The target is the PrcB C-terminal domain-containing protein from Flavobacterium.

Target sequence: MKQIITLFSFLFLLTSCSNDNNSNQSDVSFSTVVQKDLSPSDQKPIAETKVVITDAQAWNAFITKISVVNEESKYFIDTNIDFTKFQIIAVIDQKYLNGGHTIDITKIAENKNKIYVKVEKLHTGNIATVLTQPYHIVKIAKSSKEVIFL

Starting binder sequence: ETELVRVLRESQVILKEKGDDPEAVLKVIRLLKKLYKNYDGLTEMEKKDLKQLIKNVKKYRRELEKEQGGEHHHHQ

Modelled complex:
């Protein structure tokens, strides 16, 4: 009697585990620090980037790196980040020949082991013939989990 | 200043000043096509993006001509 019940319970758990990683995820709140275009520079180009920033030294270095044409921190909603409580997720798209492109962090979810960041390009360009490079920076609660960009 | 930047700026001026004139928009299409065909300084990513931009401006010109003709019928 007990062995039969245990076998059925074990089989049920195996089928649940094999079917859906998404049922084991929960939403992670995030707030936008900035979402705009960089002005590209041919002399100091900025590469496509997906990065997690977990300390103030790395954050300041990142701000310096992207502030080639403009002082980008002037556009940030949050300028003082407490990296004992928060971490930064930043995405930088390719350079484009026109305006109206975006790169968007649209969802962040976590399971027991990992954080998943969904990155989308919701707007794909207009006819304004201007060089642009979209970026999006968000703040989330600090975590030791590995971050996976989707 | 690179040829890419020069052509983009020239095109922007035309569209800003005369973007409601289909003949002016056609001049922009020709400038962008010439850049695509002849300028060796484009990366592969830039070529792909320029090809899509040309398609977008062509579509814009077609809609502009359609609206100018169609609106005259509907507003009369």
């Amino acid at each position: 009697m007990k062995q039969i019940i245990t076998l059925f319970s074990f089989l049920f758990l195996l089928t649940s585990c094999s079917n859906d990683n998404n049922s084991n995820q929960s939403d992670v709140s995030f707030s936008t620090v900035v979402q705009k275009d960089l002005s590209p520079s041919d002399q100091k180009p900025i590469a496509e980037t997906k990065v997690v920033i977990t300390d103030a030294q790395a954050w300041n270095a990142f701000i310096t790196k992207i502030s080639v044409v403009n002082e980008e921190s002037k556009y940030f909603i949050d300028t003082n980040i407490d990296f004992t409580k928060f971490q930064i997720i930043a995405v930088i798209d390719q350079k484009y020949l026109n305006g109206g492109h975006t790169i968007d962090i649209t969802k962040i979810a976590e399971n027991k082991n990992k954080i998943y960041v969904k990155v989308e390009k919701l707007h794909t360009g207009n006819i304004a013939t201007v060089l642009t490079q979209p970026y999006h920076i968000v703040k989330i609660a600090k975590s030791s989990k590995e971050v996976i960009f989707l | 200043e690179t040829e890419l930047v020069r052509v983009l700026r020239e095109s922007q001026v035309i569209l800003k000043e005369k973007g409601d004139d289909p003949e002016a928009v056609l001049k922009v299409i020709r400038l962008l096509k010439k850049l695509y065909k002849n300028y060796d300084g484009l990366t592969e990513m830039e070529k792909k993006d320029l090809k899509q931009l040309i398609k977008n401006v062509k579509k814009y010109r077609r809609e502009l001509e359609k609206e100018q003709g169609g609106e005259h019928h509907h507003h009369q």

All structures and outcomes described here are computed predictions, and none is an experimental measurement.

Q: What happens with asparagine in place of Gln12, in the binder's first helix?

A: The variant outperforms the starting design in silico by a wide margin and becomes the running best. Position 12 keeps its backbone hydrogen bond to the target's Thr129 and now also rests against Val130. Asparagine carries the same amide as glutamine on a shorter chain, which may fit this loop more closely.

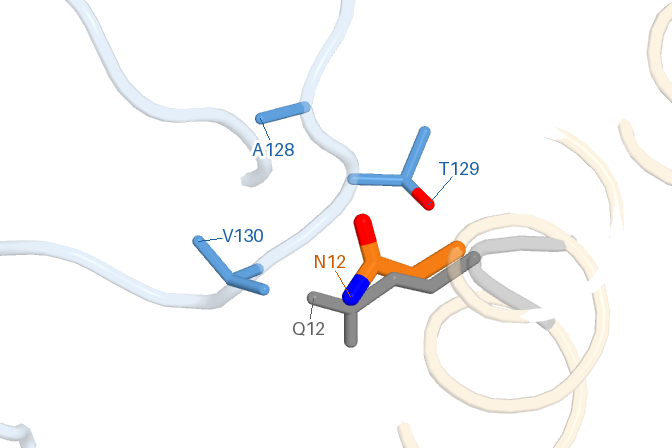
Asparagine in place of Gln12 near target Ala128, Thr129 and Val130, with the old side chain gray, the new one orange and target residues blue. Dashes in these pictures mark polar contacts in a single prediction; the discussion ignores those that don't recur across predictions.

Q: How about serine in place of Met45, lysine in place of Asn56 and isoleucine in place of Val57, all in the third helix?

A: The set is predicted to boost binding and is carried forward. Asn56 only grazed the target, whereas the longer lysine reaches the target's Gly125 and hydrogen-bonds to its backbone. Ile57 keeps valine's hydrophobic contact with target Ile127, and Ser45 gives up most of methionine's contact with Gln94. The binder's Leu53 also picks up target Leu97. No single mutation can be credited.

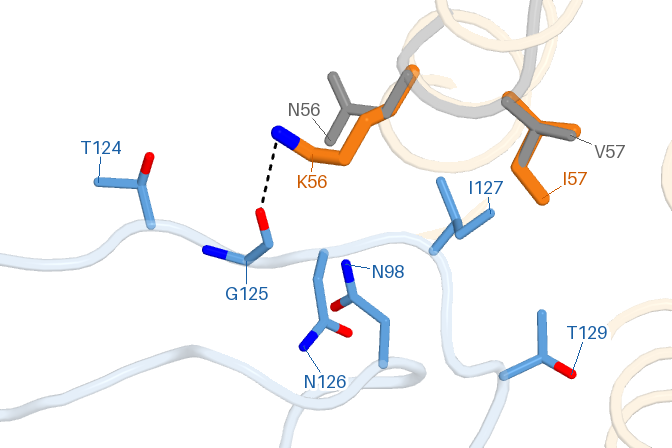
Lysine in place of Asn56 and isoleucine in place of Val57, near target Gly125, Asn126 and Ile127.

Q: Suppose we put arginine in place of Leu4, asparagine in place of Val5, aspartate in place of Glu46 and isoleucine in place of Leu53?

A: By the model, this variant is more likely to bind, and it becomes the running best. Arg4 retains leucine's contact with target Leu97 and adds a salt bridge to Asp42, despite the like charge of Lys95 nearby. Glu46 had only brushed Leu97, while Asp46 lies against it and pairs with Lys95. Ile53 keeps target Leu97 and Asn98, and position 5 stays peripheral. The binder's Asp49 trades a hydrogen bond to target Gln94 for contact with Tyr96. Charge pairing plausibly helps, though the mutations are not separated.

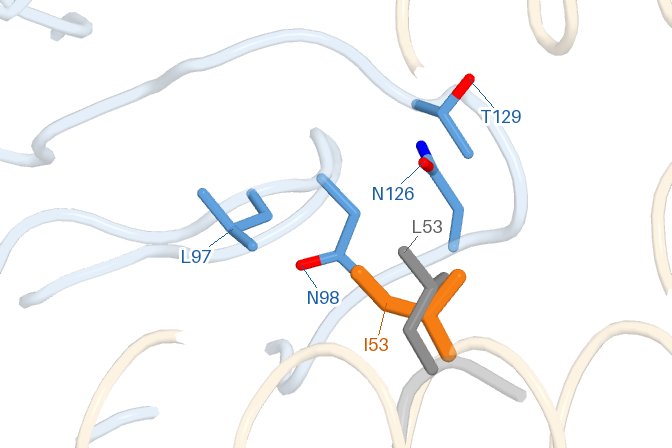
Isoleucine in place of Leu53, near target Leu97, Asn98, Asn126 and Thr129.

Q: What follows from phenylalanine in place of Arg4, glutamate in place of Asn5 and tyrosine in place of Ile57?

A: Binding is predicted to diminish sharply, so the running best stands. The binder docks differently: positions 4 and 5 now meet target Ile127, while Tyr57 leaves Ile127 for Leu97 and Leu131. The salt bridge to target Asp42 is gone, and it may have helped set the binder's orientation.

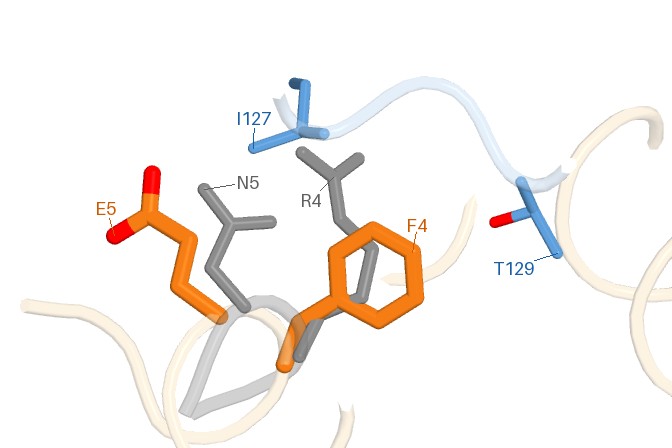
Phenylalanine in place of Arg4 and glutamate in place of Asn5, near target Ile127 and Thr129, with the old binder laid onto the new pose.

Q: What about leucine in place of Arg4, glutamine in place of Asn12, leucine in place of Ile53 and asparagine in place of Lys56?

A: This return to starting residues heavily underperforms the running best in silico. Leu4 touches target Leu97 but cannot form a salt bridge with Asp42. Gln12 keeps its backbone hydrogen bond to Thr129 but lacks the side-chain bond that Asn12 makes to that residue's backbone in the running best. Leu53 trades target Leu97 for Thr129, and Asn56 falls short of Gly125 and Asn126. The losses probably add up.

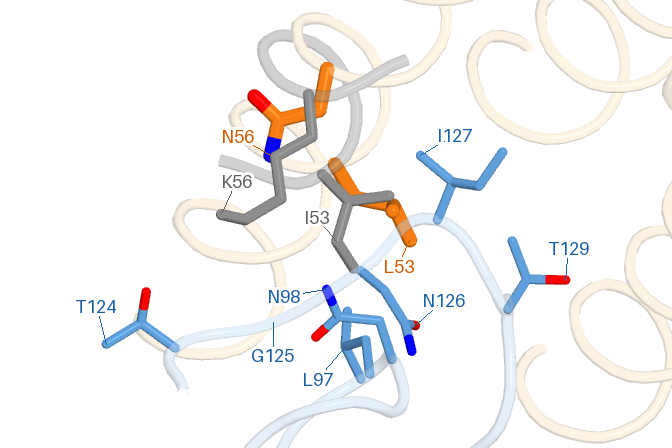
Leucine in place of Ile53 and asparagine in place of Lys56, near target Leu97, Asn98, Gly125 and Ile127.

Q: How does the binder fare with lysine in place of Arg9, aspartate in place of Ser11, tyrosine in place of Lys56 and valine in place of Ile57?

A: The model finds it far less likely to bind, and we drop it. No reliable placement emerges, so only the old contacts guide us. Arg9 skimmed target Thr129, Ser11 sat against it, Lys56 lay along Gly125 and Asn126, and Ile57 met Ile127. A charge at 11 or a rigid ring at 56 might fit this loop poorly.

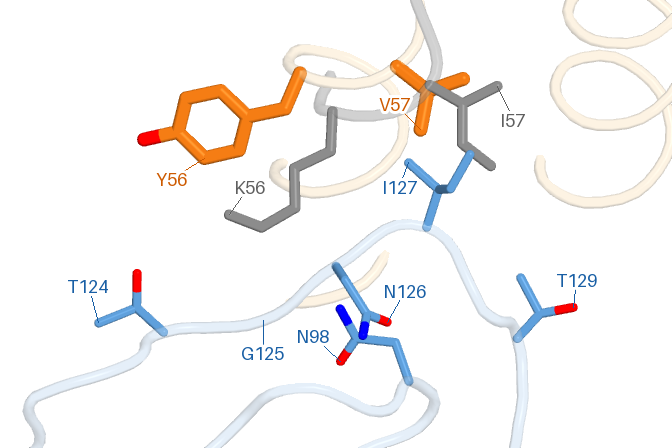
Tyrosine in place of Lys56 and valine in place of Ile57, laid onto the earlier pose near target Gly125, Asn126 and Ile127.

Q: And tryptophan in place of Arg4, on its own?

A: This mutation is predicted to diminish binding greatly and is not kept. The model cannot settle on a docking. Arginine offered a hydrocarbon stem to target Leu97 and a positive tip to Asp42. Tryptophan is bulky and uncharged, so either its shape or the missing charge could be responsible.

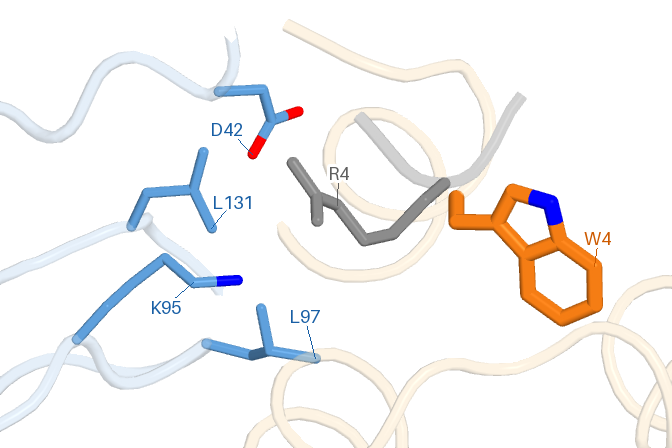
Tryptophan in place of Arg4, laid onto the earlier pose near target Asp42, Lys95, Leu97 and Leu131.

Q: What do asparagine in place of Arg9, histidine in place of Asn12 and phenylalanine in place of Leu50 do?

A: Together they underperform badly in silico, leaving the running best unchanged and their own placement uncertain. Arg9 contributed little contact, but Asn12 hydrogen-bonded to target Thr129 and Leu50 leaned on Leu97. Rings at those closely fitted positions may be hard to accommodate.

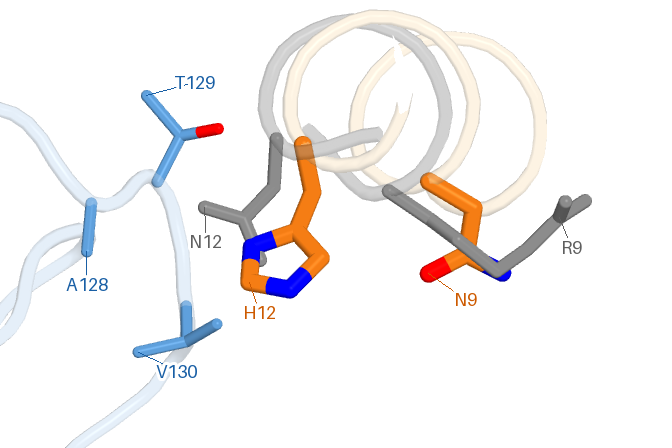
Histidine in place of Asn12 and asparagine in place of Arg9, laid onto the earlier pose near target Ala128, Thr129 and Val130.

Q: What is the effect of phenylalanine in place of Ser45?

A: The variant is much less likely to bind, by the model, and is set aside. Serine only brushed the target's Gln94 and Lys95. The ring presses against both and against Tyr96, and the binder moves. Added contact here seems to come at the expense of the overall fit.

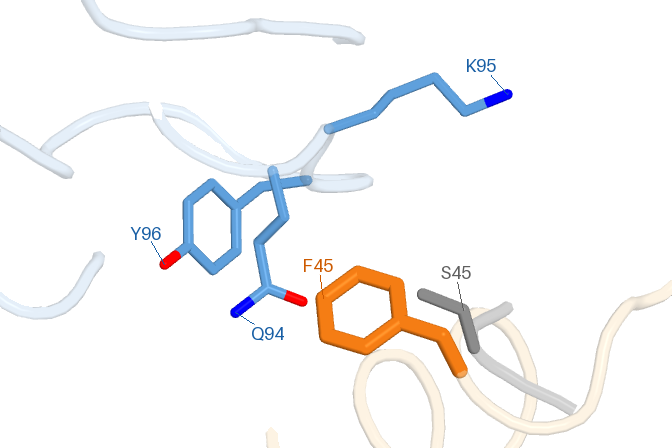
Phenylalanine in place of Ser45, near target Gln94, Lys95 and Tyr96.

Q: What if we use phenylalanine in place of Asn12, isoleucine in place of Leu50 and alanine in place of Lys56?

A: A steep drop in binding is predicted, and the running best stays. The model offers no dependable complex, but the chemistry suggests reasons. Phenylalanine's side chain cannot hydrogen-bond to target Thr129 as asparagine's did, alanine lacks lysine's reach toward Gly125 and Asn126, and isoleucine presents a different shape to Leu97.

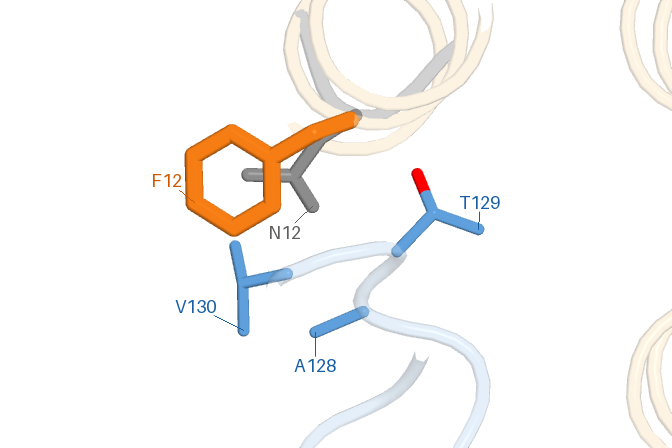
Phenylalanine in place of Asn12, laid onto the earlier pose near target Ala128, Thr129 and Val130.

Q: Where do histidine in place of Arg9, tyrosine in place of Asn12 and phenylalanine in place of Asp49 take us?

A: In silico, the variant underperforms by a long way and is discarded, with its docking unresolved. Arg9 was marginal, but the small Asn12 fitted against target Thr129, and Asp49 against Tyr96 and Leu97. Large rings could crowd both sites. Every variant so far with a ring at 12 has fared poorly, though always alongside other mutations.

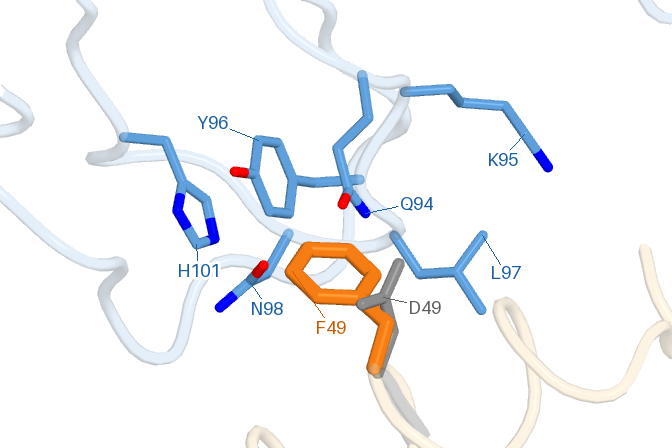
Phenylalanine in place of Asp49, laid onto the earlier pose near target Gln94, Lys95, Tyr96, Leu97 and Asn98.

Q: What comes of tyrosine in place of Leu8?

A: This alone is predicted to diminish binding severely, so leucine stays. The model cannot place the variant with any certainty. Leu8 spans the target's Leu97 and Thr129, and its backbone hydrogen-bonds to Thr129. A longer, flat side chain with a polar tip probably does not fit between those loops.

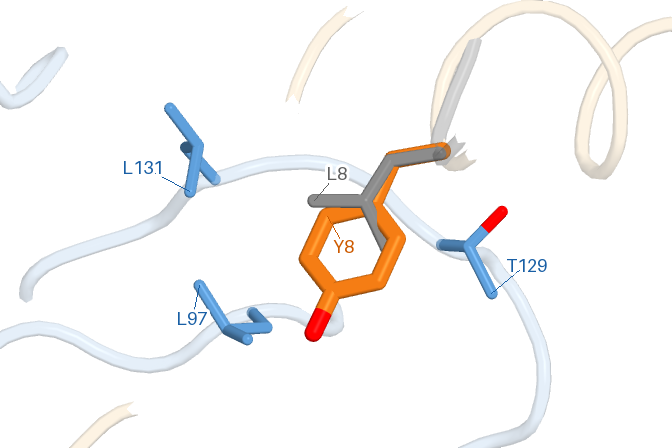
Tyrosine in place of Leu8, laid onto the earlier pose near target Leu97, Thr129 and Leu131.

Q: How about tyrosine in place of Ser45, glutamate in place of Asp46 and glutamine in place of Tyr60?

A: The model rates this variant less likely to bind, and it is not adopted. Tyr45 finds no lasting partner, Glu46 preserves aspartate's contacts with target Lys95 and Leu97, and Gln60 still meets Ile127. The binder's Arg4 moves from target Leu97 to Leu131. Glutamine may cover the hydrophobic Ile127 less well than a ring does, but the contacts do not settle the cause.

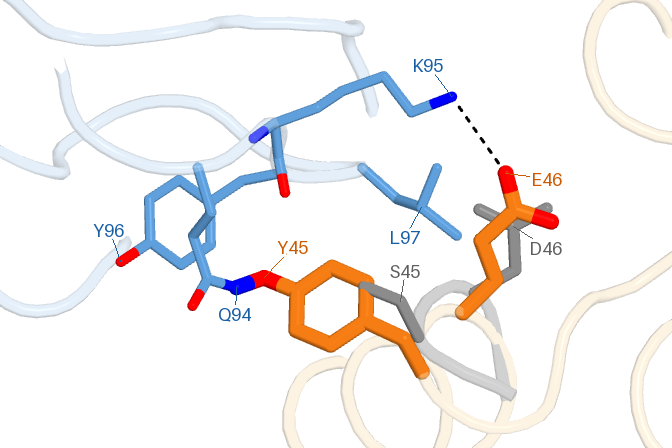
Glutamate in place of Asp46 and tyrosine in place of Ser45, near target Gln94, Lys95, Tyr96 and Leu97.

Q: What happens with arginine in place of Leu15, glutamate in place of Asp46 and tyrosine in place of Ile57?

A: Predicted binding is about the same, and the running best is retained. Arg15 keeps leucine's contact with target Ile127 and adds Ala128. Glu46 maintains the salt bridge to Lys95, and Tyr57 stays against Ile127 while hydrogen-bonding to its backbone. The binder's Leu32 gains target Thr129, and Arg4 again exchanges Leu97 for Leu131. Glu46 and Tyr57 thus appear tolerable, which points to their companion mutations in the earlier setbacks.

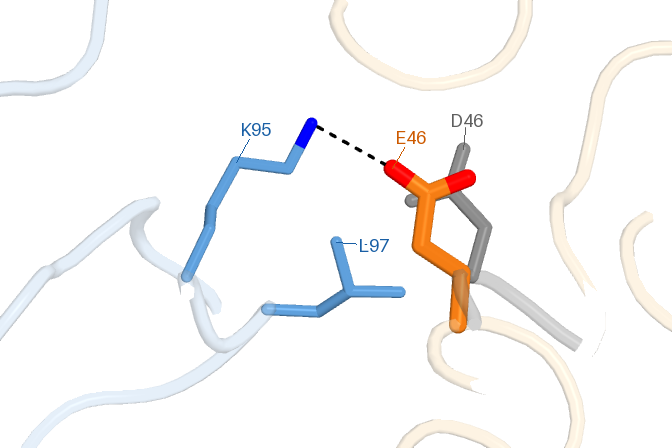
Glutamate in place of Asp46, near target Lys95 and Leu97.

Q: What does lysine in place of Glu65 do?

A: The variant performs on a par with the running best in silico and does not replace it. Neither side chain at this third-helix position stays in touch with the target, which probably explains why reversing the charge matters so little.

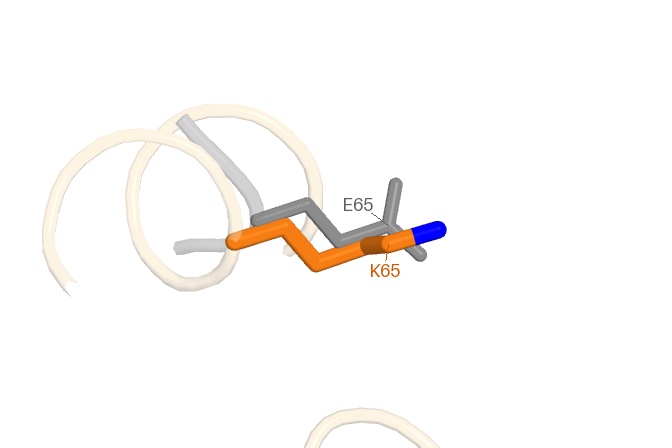
Lysine in place of Glu65, with no target residue close enough to be drawn.

Q: And phenylalanine in place of Asn5?

A: By the model, the binder becomes far less likely to bind, so asparagine stays. Asn5 just grazed target Leu131. The ring lies against both Leu131 and Asp42, while the binder's Arg4 loses target Leu97. A hydrophobic ring beside a carboxylate may be costly, and it may also disturb the neighboring arginine.

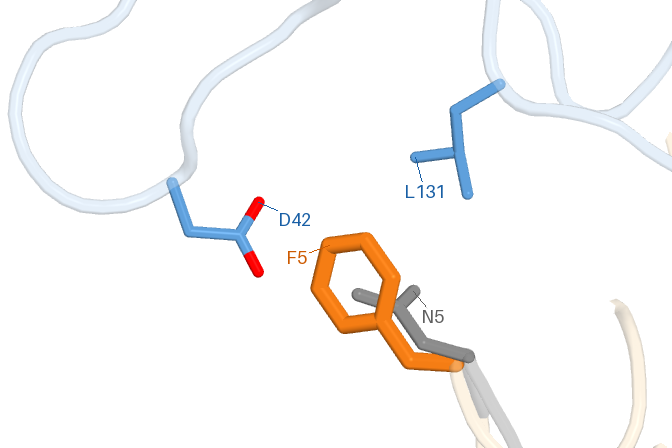
Phenylalanine in place of Asn5, near target Asp42 and Leu131.

Q: What results from histidine in place of Arg4, threonine in place of Leu8, valine in place of Ser11 and alanine in place of Asp49?

A: The combination greatly underperforms in silico and is dropped, with no trustworthy docking to inspect. Mostly neutral histidine is a poor substitute for arginine's pairing with target Asp42. Threonine and alanine offer Leu97 less surface than Leu8 and Asp49 did, and valine adds a branch beside Thr129. Any of these could contribute.

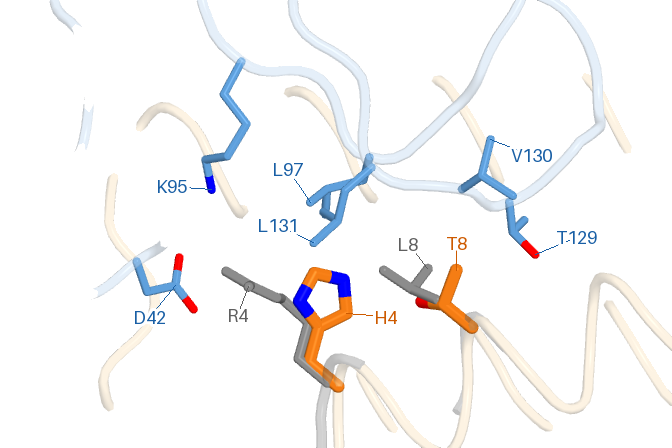
Histidine in place of Arg4 and threonine in place of Leu8, laid onto the earlier pose near target Asp42, Leu97, Thr129 and Leu131.

The best design overall is the third variant, which carries Arg4, Asn5, Asn12, Ser45, Asp46, Ile53, Lys56 and Ile57. It far outperforms the starting design in silico, and the model is confident of its interface.

Its sequence: ETERNRVLRESNVILKEKGDDPEAVLKVIRLLKKLYKNYDGLTESDKKDLKQIIKKIKKYRRELEKEQGGEHHHHQ

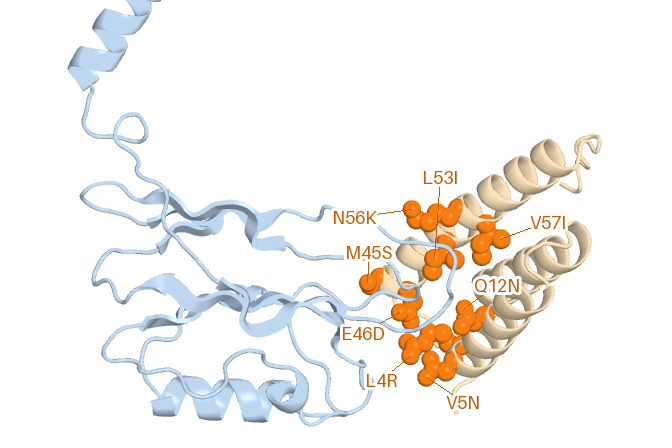
The whole final complex, with the target pale blue, the binder pale orange and side chains that differ from the start as orange spheres.

The predictions favor a binder whose first and third helices cover two hydrophobic loop residues of the target, Leu97 and Ile127. The binder's Leu8, Leu50 and Ile53 surround the former, helped by Asp49, while Leu15, Ile57 and Tyr60 meet the latter. The Ile127 side appears more forgiving, since arginine at 15 and tyrosine at 57 are tolerated together.

Around these contacts, the model prefers well-matched polar groups: arginine at 4 for the target's Asp42, an acid at 46 for Lys95, the short amide of asparagine at 12 and a small serine at 11 for Thr129, and a long lysine at 56 for Gly125 and Asn126. Support is most direct for Asn12, Arg4 and Leu8, each tested by a lone mutation.

The predictions argue against aromatic bulk at binder positions 4, 5, 8 and 45, and probably at 12. Small polar residues are favored at 5 and 45, where phenylalanine touches more of the target yet sharply diminishes predicted binding.